The target is an HMA domain-containing protein from Lactobacillaceae: MLYVNTALMQDKIIDLLTNFDDANLTFKYVDKQGIKLRFETNATDLEAAAKKVKAAIKAQSWGSVLYFQVGVE

The starting antibody Fv, with its heavy chain (HC) and light chain (LC) each numbered sequentially: VH: QVQLVQSGSELKKPGASVKVSCKASGYTFTGSLMNWVRQAPGQGLEWMGWISTYTGVTTYAQGFTGRFVFSLDTSVSTAYLQISSLKAEDTAVYYCARLPLILDSSSNNYNGMSVWGQGTTVTVSS VL: DIQMTQSPSTLSASVGDRVTITCRASQSVEDSLAWYQQKPGKAPKLLIYKASTLQSGVPSRFSGSGSGTEFTLTISSLQPDDFATYYCQQLYNFVFTFGQGTKLEIK

In silico complex, binder last:
């Protein structure tokens, strides 16, 4: 399970991850627990997937200035 | 100019309640976490949690999930810390401190709390 | 829960000395680490954020370094105004844990 903690831009993060631009890496939105967005993934290396998610959010105009955290649980 | 002004010192008896206020001025736009920090006499800083000034969602540190309640009144740009069933161990200085959620041209540091209230001393004594 | 441990707890030094204070996290916080200075009766003052970035208005004799689990605050040449208590804080996981503090005293 991969998660993203954010107080803002939750819908944009869900959209970005559920339409993730990587042919070998997919995410399915599970639920929201306060500021924590939880996702299932086909990734076998969850830490590497978390780094890719962080980079993908940072690459967005709205994400480069956003306070967020990506983690694995 | 962003400024946080807290309510004055409180002297209380055990079992009473207190409500500390933290009024923001010079900044009317929501988009921050308002943090509460406790410092007991001669002790270090202890993070108590935060409240989102955008959604009102709260997070409490472990040990602060019972008698401590954060709230907002956005019509007067004020955050509150309420402590019920006061104990002698609640004697401390309580700070509010702002953490922005979005970097902009005037706010380059969302990985640090640059704006603090002056502190409110709460003394609980029989 | 990410625990933050500072060392030393107390440090005695003289004006002009170079001092180093360390902060260790129980797990990686990447570069989400801030340093604060606090003088008695005053609110803490932000010195360093994002492990190594100097806050506006802070003298250049202050510097921060480290990432992951090990961090240092360095004062290159102590001034009289620098005798205070210093705290690290991690801001990685929206649970913003402080270290226990380091008191810097005049020798």
């Amino acid at each position: 399970m991969l998660y993203v903690n954010t107080a803002l831009m939750q819908d944009k993060i869900i959209d970005l991850l559920t339409n993730f631009d990587d042919a070998n890496l997919t995410f399915k939105y599970v639920d929201k627990q306060g500021i924590k967005l939880r996702f299932e993934t086909n990734a076998t290396d969850l830490e590497a997937a978390a780094k890719k998610v962080k980079a993908a959010i940072k690459a967005q105009s709205w994400g480069s200035v956003l306070y967020f955290q990506v983690g694995v649980e | 100019q962003v400024q946080l002004v807290q309510s004055g010192s409180e002297l209380k008896k055990p079992g009473a309640s207190v409500k500390v206020s933290c009024k923001a001025s010079g900044y009317t736009f929501t988009g921050s976490l308002m943090n509460w920090v406790r410092q007991a006499p001669g002790q270090g800083l202890e993070w108590m949690g935060w409240i989102s000034t955008y959604t009102g969602v709260t997070t409490y540190a472990q040990g602060f999930t019972g008698r401590f309640v954060f709230s907002l009144d956005t019509s007067v740009s004020t955050a509150y810390l309420q402590i019920s069933s006061l104990k002698a161990e609640d004697t401390a200085v309580y700070y509010c401190a702002r953490l922005p959620l979005i970097l902009d041209s005037s706010s380059n540091n969302y990985n640090g709390m640059s704006v603090w209230g002056q502190g409110t001393t709460v003394t609980v004594s029989s | 829960d990410i625990q933050m441990t500072q060392s030393p707890s107390t440090l005695s030094a003289s004006v002009g000395d170079r001092v180093t204070i360390t902060c260790r996290a129980s797990q990686s916080v990447e570069d989400s680490l801030a340093w604060y200075q606090q003088k008695p009766g005053k609110a803490p003052k932000l010195l360093i954020y994002k492990a190594s970035t100097l806050q506006s208005g802070v003298p250049s004799r202050f510097s921060g370094s480290g990432s992951g689990t090990e961090f240092t605050l360095t004062i290159s040449s102590l001034q009289p105004d620098d005798f205070a208590t210093y705290y690290c804080q991690q801001l990685y996981n929206f649970v913003f844990t402080f270290g226990q503090g380091t008191k810097l005293e005049i020798k």

All structures and binding effects described here are computed rather than measured.

Round 1 pairs HC W50F with HC L101I, and the predicted effect is strongly affinity-reducing. In the baseline, the best design so far, HC Trp50 rests on target Ile35. HC Leu101, in CDR-H3, touches target Ala7, Leu8 and Tyr67 and makes a backbone hydrogen bond with that tyrosine. The variant cannot be placed reliably. Either a smaller ring or a branch nearer the backbone could spoil the fit.

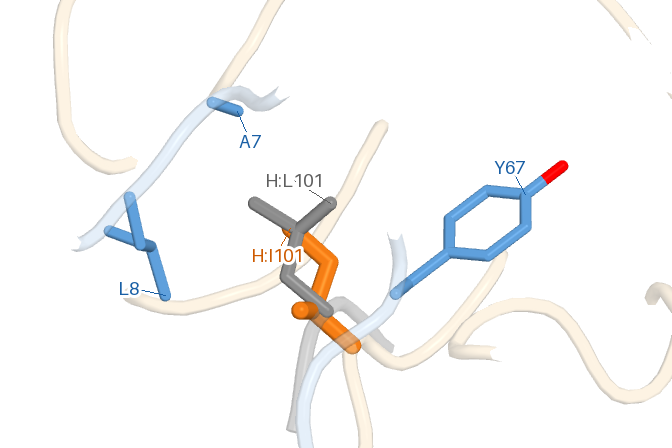
HC L101I overlaid on the baseline pose near target Ala7, Leu8 and Tyr67, with the old side chain gray, the new one orange and the target blue. Throughout, dashed lines are the polar contacts of just the one model drawn; the text goes by what most predictions agree on, which may be fewer bonds.

In round 2, the HC N111L variant is predicted to engage the target far more strongly than the baseline. This CDR-H3 asparagine has no stable contact, whereas leucine lies against target Tyr67, probably helping by covering the ring with a nonpolar surface. HC Leu103 also reaches Tyr67 as HC Tyr110 leaves it, and HC Val57 meets target Gly34. The edit is carried forward.

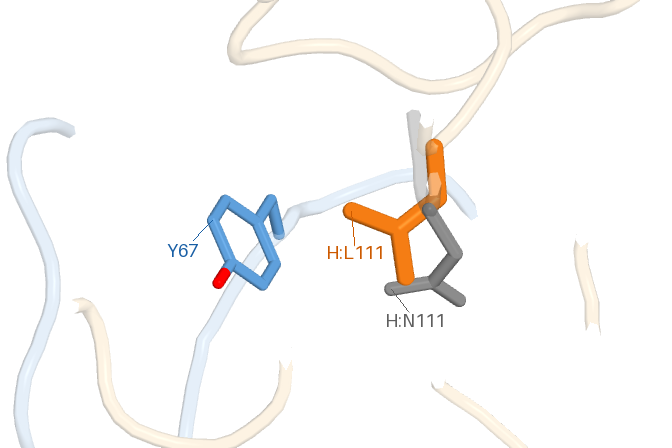
HC N111L beside target Tyr67.

Round 3 combines HC V57E and LC F96L, which are expected to leave the binder better able to bind. In CDR-H2, glutamate keeps valine's contact with target Gly34, and its charge may suit nearby target Lys32. In CDR-L3, leucine only grazes the target Tyr67 that phenylalanine pressed against. Their contributions cannot be separated, and both join the baseline.

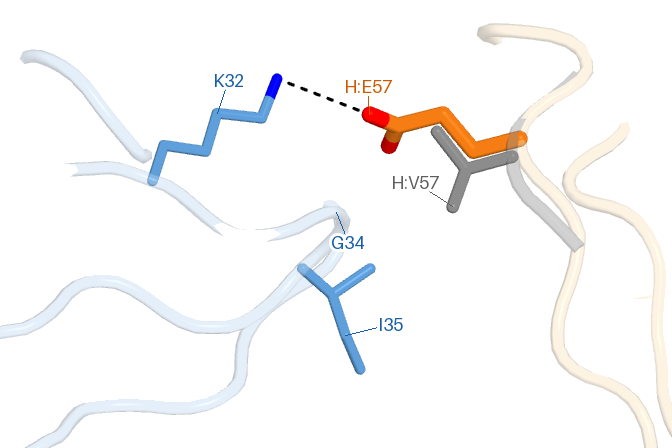
HC V57E with target Lys32, Gly34 and Ile35.

In round 4, HC G31N with HC S114A is a predicted loss for binding. Neither position, in CDR-H1 and CDR-H3 respectively, has a steady target contact before or after. Elsewhere, HC Leu103 shifts from target Tyr67 to Val65, and HC Tyr110 packs against and hydrogen-bonds to target Leu66. These shifts do not clearly explain the loss, and the baseline stands.

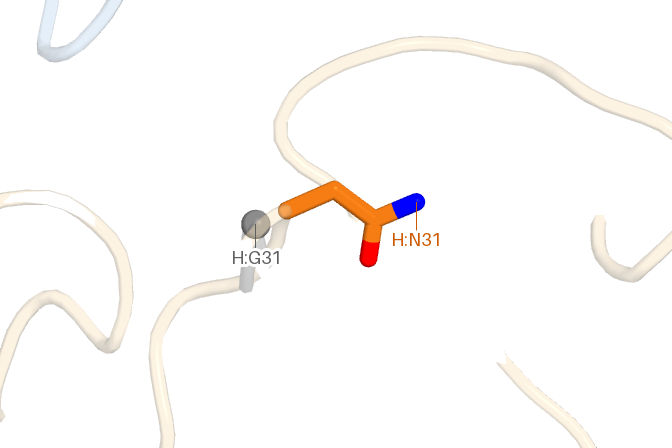
HC G31N, with no target residue close enough to draw.

Round 5 tests HC S114A alone, and the modelled variant associates about as readily as the baseline. Neither serine nor alanine holds a target contact, so the hydroxyl seems dispensable. The preceding loss therefore points to G31N or to the pairing. The baseline is unchanged.

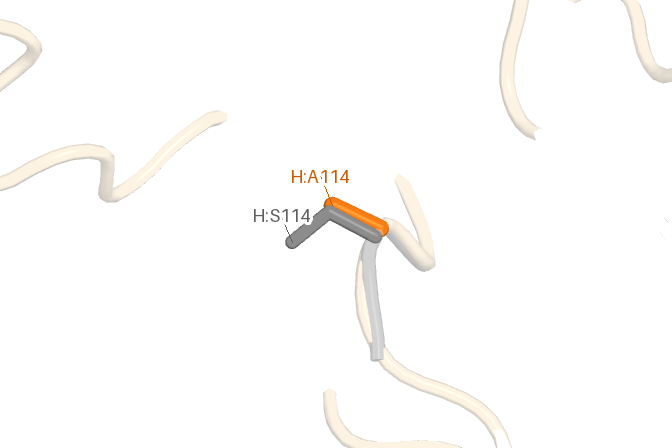
HC S114A, with no target residue within drawing range.

Round 6 brings together HC G31N, T55D, N109D and S114A, a set computed to be affinity-enhancing. HC Asn31 now brushes target Leu8, while the other positions still lack stable contacts. The aspartates, in CDR-H2 and CDR-H3, are what distinguish this set from round 4, so one or both may act through overall charge or loop shape. All four edits are carried forward.

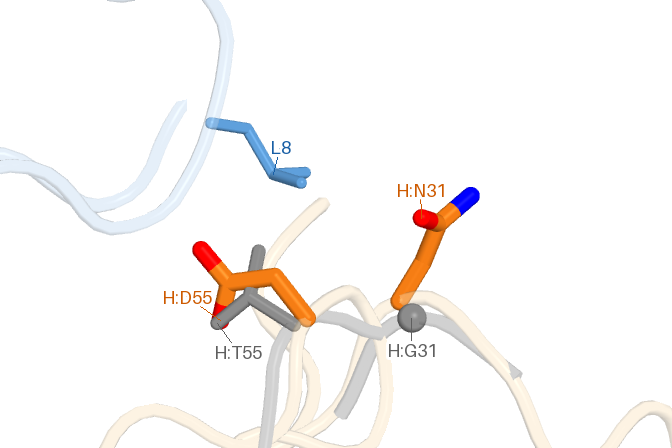
HC G31N and T55D near target Leu8.

In round 7, the variant with HC N31G, E57K and L101I plus LC N93Y is predicted to engage far less strongly than the baseline. No dependable pose emerges. The edits reverse the charge beside target Gly34, reshape HC Leu101, and alter the light contacts of HC Asn31 with target Leu8 and of LC Asn93 with target Asn5 and Gln69. L101I recurs from round 1 but is not isolated. The set is dropped.

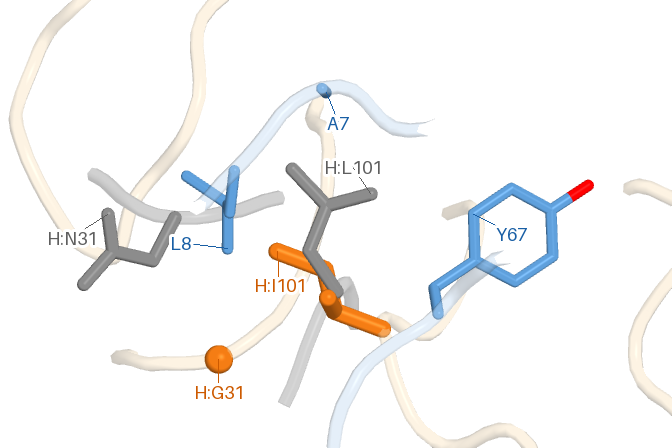
HC L101I and N31G with target Ala7, Leu8 and Tyr67.

Round 8 makes HC I102L, which is expected to leave the binder about as able to bind as before. Leucine keeps isoleucine's contacts with target Leu8 and Val65 and adds Leu66. This nonpolar patch apparently accepts either shape, and the added contact brings no clear benefit. The baseline keeps isoleucine.

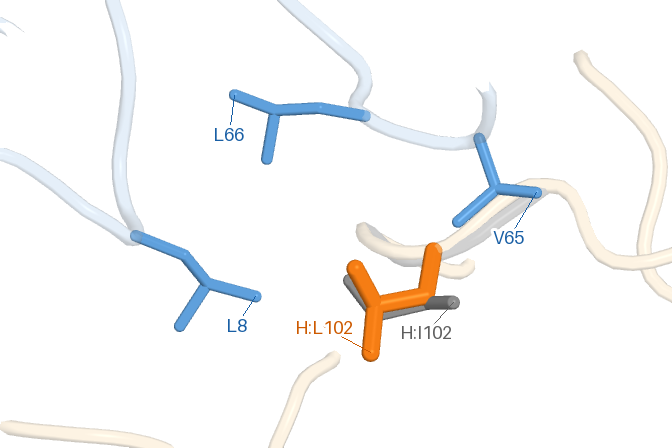
HC I102L against target Leu8, Val65 and Leu66.

In round 9, the set HC N31S, Y54L, L101I and I102L is a large predicted loss for binding. Most contacts survive: HC Leu54 touches target Leu8 as the tyrosine did, and HC Ile101 retains Ala7, Leu8 and the backbone bond to Tyr67. HC Ser31 loses its slight touch on Leu8, and HC Leu102 trades target Val65 for Leu66. Such modest changes do not explain the size of the loss, though I102L is tolerated alone. None is kept.

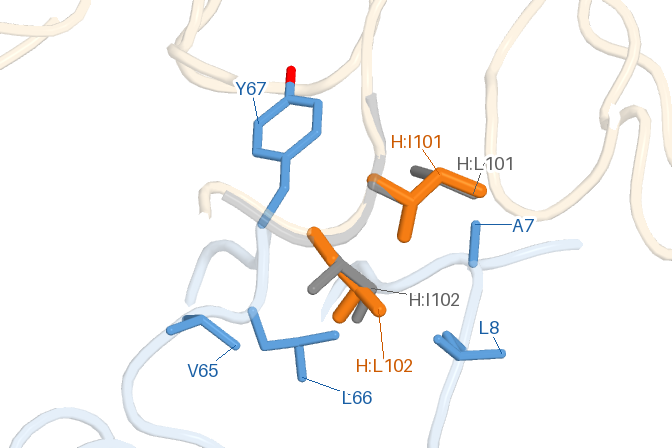
HC L101I and I102L with target Ala7, Leu8, Val65, Leu66 and Tyr67.

Round 10 applies HC Y54D, L101D and L103V with LC F94L, and the variant is predicted to associate far less readily than the baseline. Its placement is unresolved. The aspartates put charge where nonpolar surfaces met target Ala7 and Leu8, which is probably costly. Valine shortens the reach toward target Tyr67, and LC Phe94 gives up a ring lying among target Asn5, Thr6, Ile35, Tyr67 and Phe68. The baseline stays.

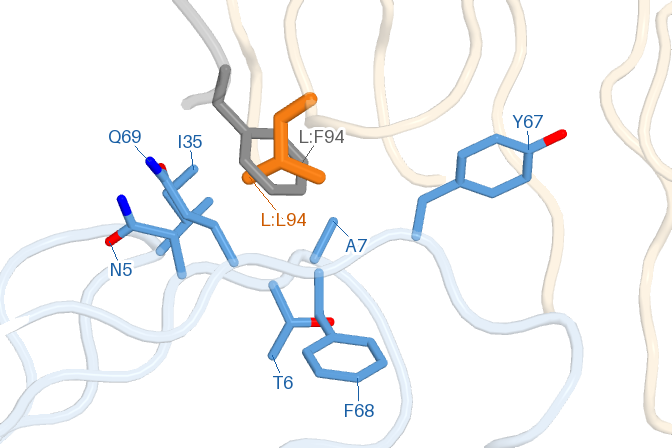
LC F94L among target Asn5, Thr6, Ala7, Ile35, Tyr67, Phe68 and Gln69.

Round 11 introduces HC L99R and L103G with LC L91I and N93A, and the computed effect is strongly affinity-reducing. In the baseline, both HC leucines lean on target Tyr67, and the LC Leu91 backbone hydrogen-bonds to it. The variant has no reliable pose. Adding charge and removing a side chain plausibly disrupt the tyrosine's surroundings, although no single edit can be blamed. All are discarded.

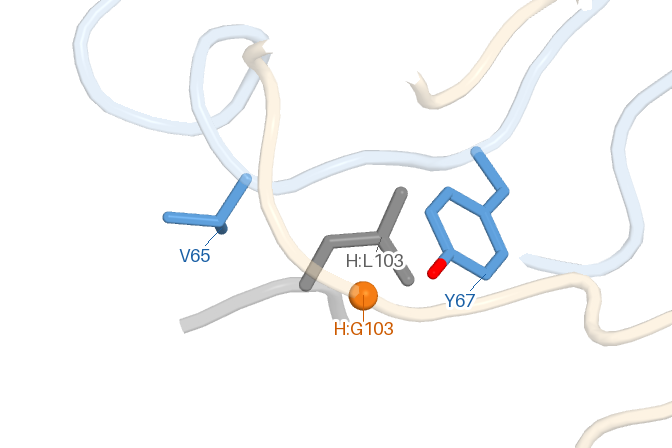
HC L103G near target Val65 and Tyr67.

In round 12, the variant carrying HC N31D, Y54D and L103Y with LC E30L is modelled to engage far less strongly than the baseline. It too lacks a trustworthy placement. The edits bring acids toward nonpolar target Leu8, add bulk beside Tyr67, and remove the CDR-L1 glutamate that forms a salt bridge with target Lys54. Any of these could contribute, and none is retained.

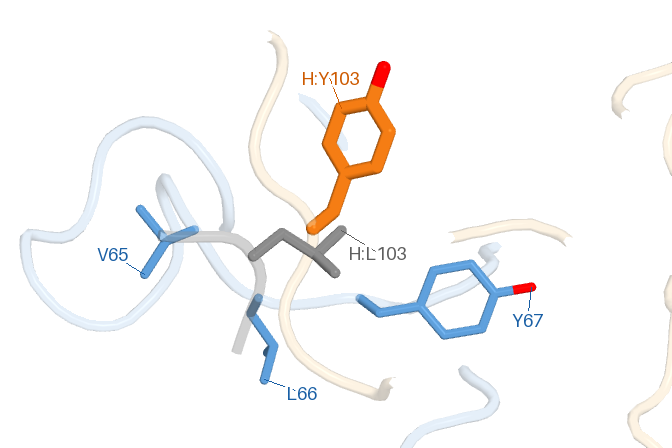
HC L103Y beside target Val65, Leu66 and Tyr67.

Round 13 pairs HC N31Y with LC E30G, which are expected to leave the binder much less able to bind. Tyrosine packs against target Leu8 more fully than asparagine did, but glycine forfeits the salt bridge to target Lys54, and LC Phe94 loses target Thr6. The missing charge pair is a plausible cause, though the tyrosine may also be at fault. The baseline stands.

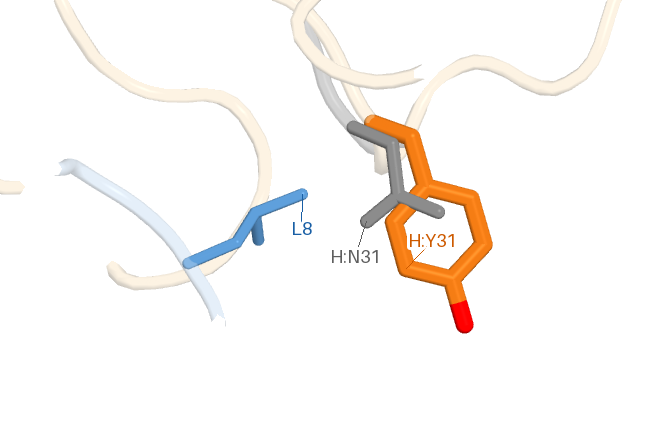
HC N31Y next to target Leu8.

In round 14, HC E57G with HC L103A is a predicted loss for binding. Glycine no longer holds contact with target Gly34. Alanine keeps the backbone bond to target Val65 and packs there, but does not reach Tyr67 as leucine did. Lost side-chain coverage at either site could account for the decline, and the pair is set aside.

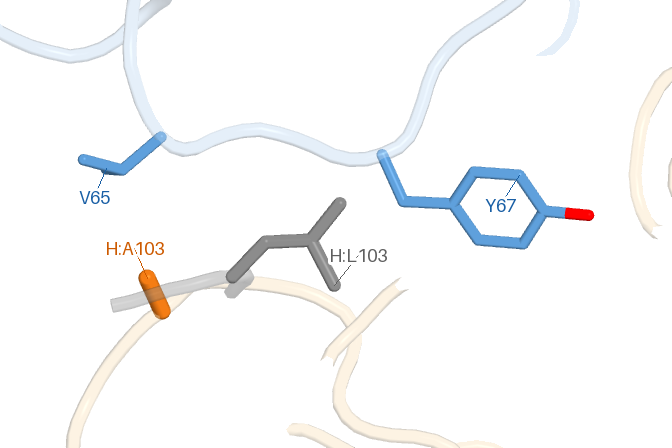
HC L103A with target Val65 and Tyr67.

Round 15 combines HC L101T, I102T and L111M with LC E30M, and the modelled variant associates far less readily than the baseline. No pose is convincing. The threonines bring hydroxyls to the nonpolar patch of target Ala7, Leu8 and Val65, while the methionines change the contact with Tyr67 and remove the charge facing Lys54. These likely costs cannot be separated, and the set is dropped.

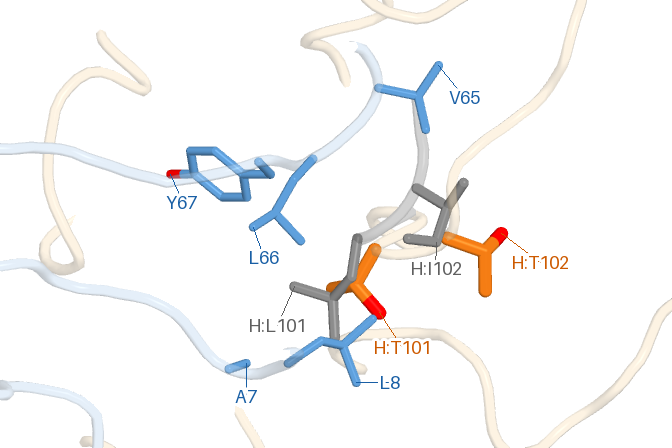
HC L101T and I102T overlaid on the baseline pose near target Ala7, Leu8, Val65, Leu66 and Tyr67.

Round 16 makes LC F94D alone, and the prediction is strongly affinity-reducing. Phenylalanine spans target Asn5, Thr6, Ile35, Tyr67 and Phe68, while its backbone hydrogen-bonds to Tyr67. With aspartate, the complex cannot be modelled reliably. A short, charged side chain probably neither fills this site nor tolerates burial in it. Phenylalanine stays.

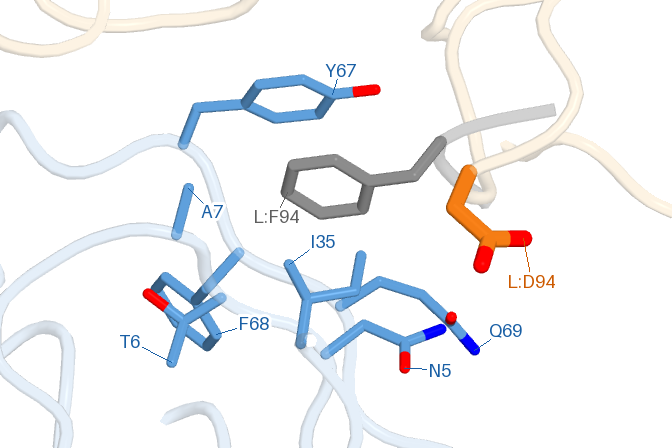
LC F94D overlaid on the baseline pose among target Asn5, Thr6, Ala7, Ile35, Tyr67, Phe68 and Gln69.

In round 17, the HC L101G variant is predicted to engage far less strongly than the baseline. Glycine keeps the backbone bond to target Tyr67 but loses the packing on Ala7 and Leu8, and LC Phe94 loses its own bond to Tyr67. New contacts, HC Leu33 on target Ala7 and an HC Glu57 salt bridge to target Lys32, do not compensate. Leucine's side chain thus appears important, and it is retained.

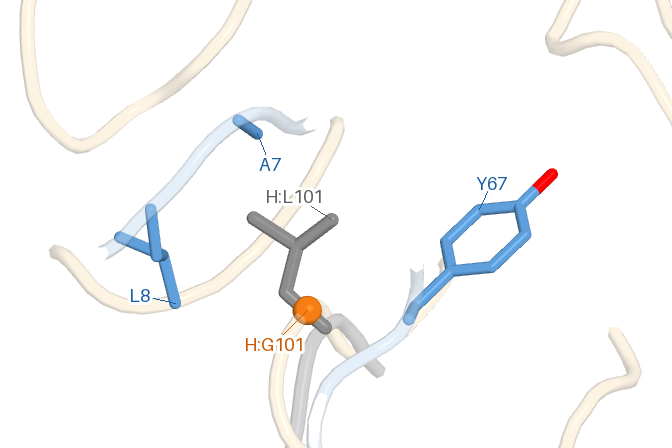
HC L101G with target Ala7, Leu8 and Tyr67.

The best design is the round 6 variant, predicted to bind far better than the start. It carries HC G31N, T55D, V57E, N109D, N111L and S114A, together with LC F96L.

Its sequence is: VH: QVQLVQSGSELKKPGASVKVSCKASGYTFTNSLMNWVRQAPGQGLEWMGWISTYDGETTYAQGFTGRFVFSLDTSVSTAYLQISSLKAEDTAVYYCARLPLILDSSSNDYLGMAVWGQGTTVTVSS VL: DIQMTQSPSTLSASVGDRVTITCRASQSVEDSLAWYQQKPGKAPKLLIYKASTLQSGVPSRFSGSGSGTEFTLTISSLQPDDFATYYCQQLYNFVLTFGQGTKLEIK

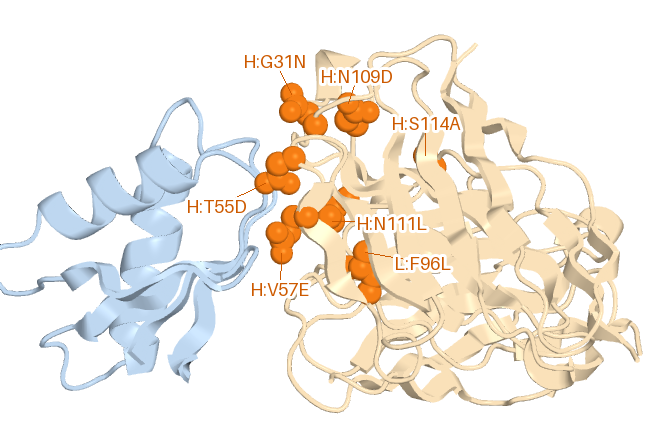
The whole final complex, with the target pale blue, the binder pale orange and side chains that differ from the start as orange spheres.

Against this target, the predictions favor enclosing Tyr67 with leucines at HC 99, 103 and 111, alongside backbone hydrogen bonds from HC Leu101, LC Leu91 and LC Phe94. The neighboring patch of target Ala7, Leu8 and Val65 suits nonpolar side chains: leucine at HC 101, and isoleucine or leucine at HC 102. The large ring of LC Phe94 is also favored. Single edits support the choices at HC 101, 102 and 111 and LC 94.

With support only from combined edits, the predictions also favor HC Trp50 on target Ile35, HC Tyr54 on Leu8, LC Glu30 opposite Lys54, and acidic residues at HC 55, 57 and 109. They disfavor putting charge into the nonpolar contacts or stripping away their side chains, and they suggest caution even with isoleucine at HC 101.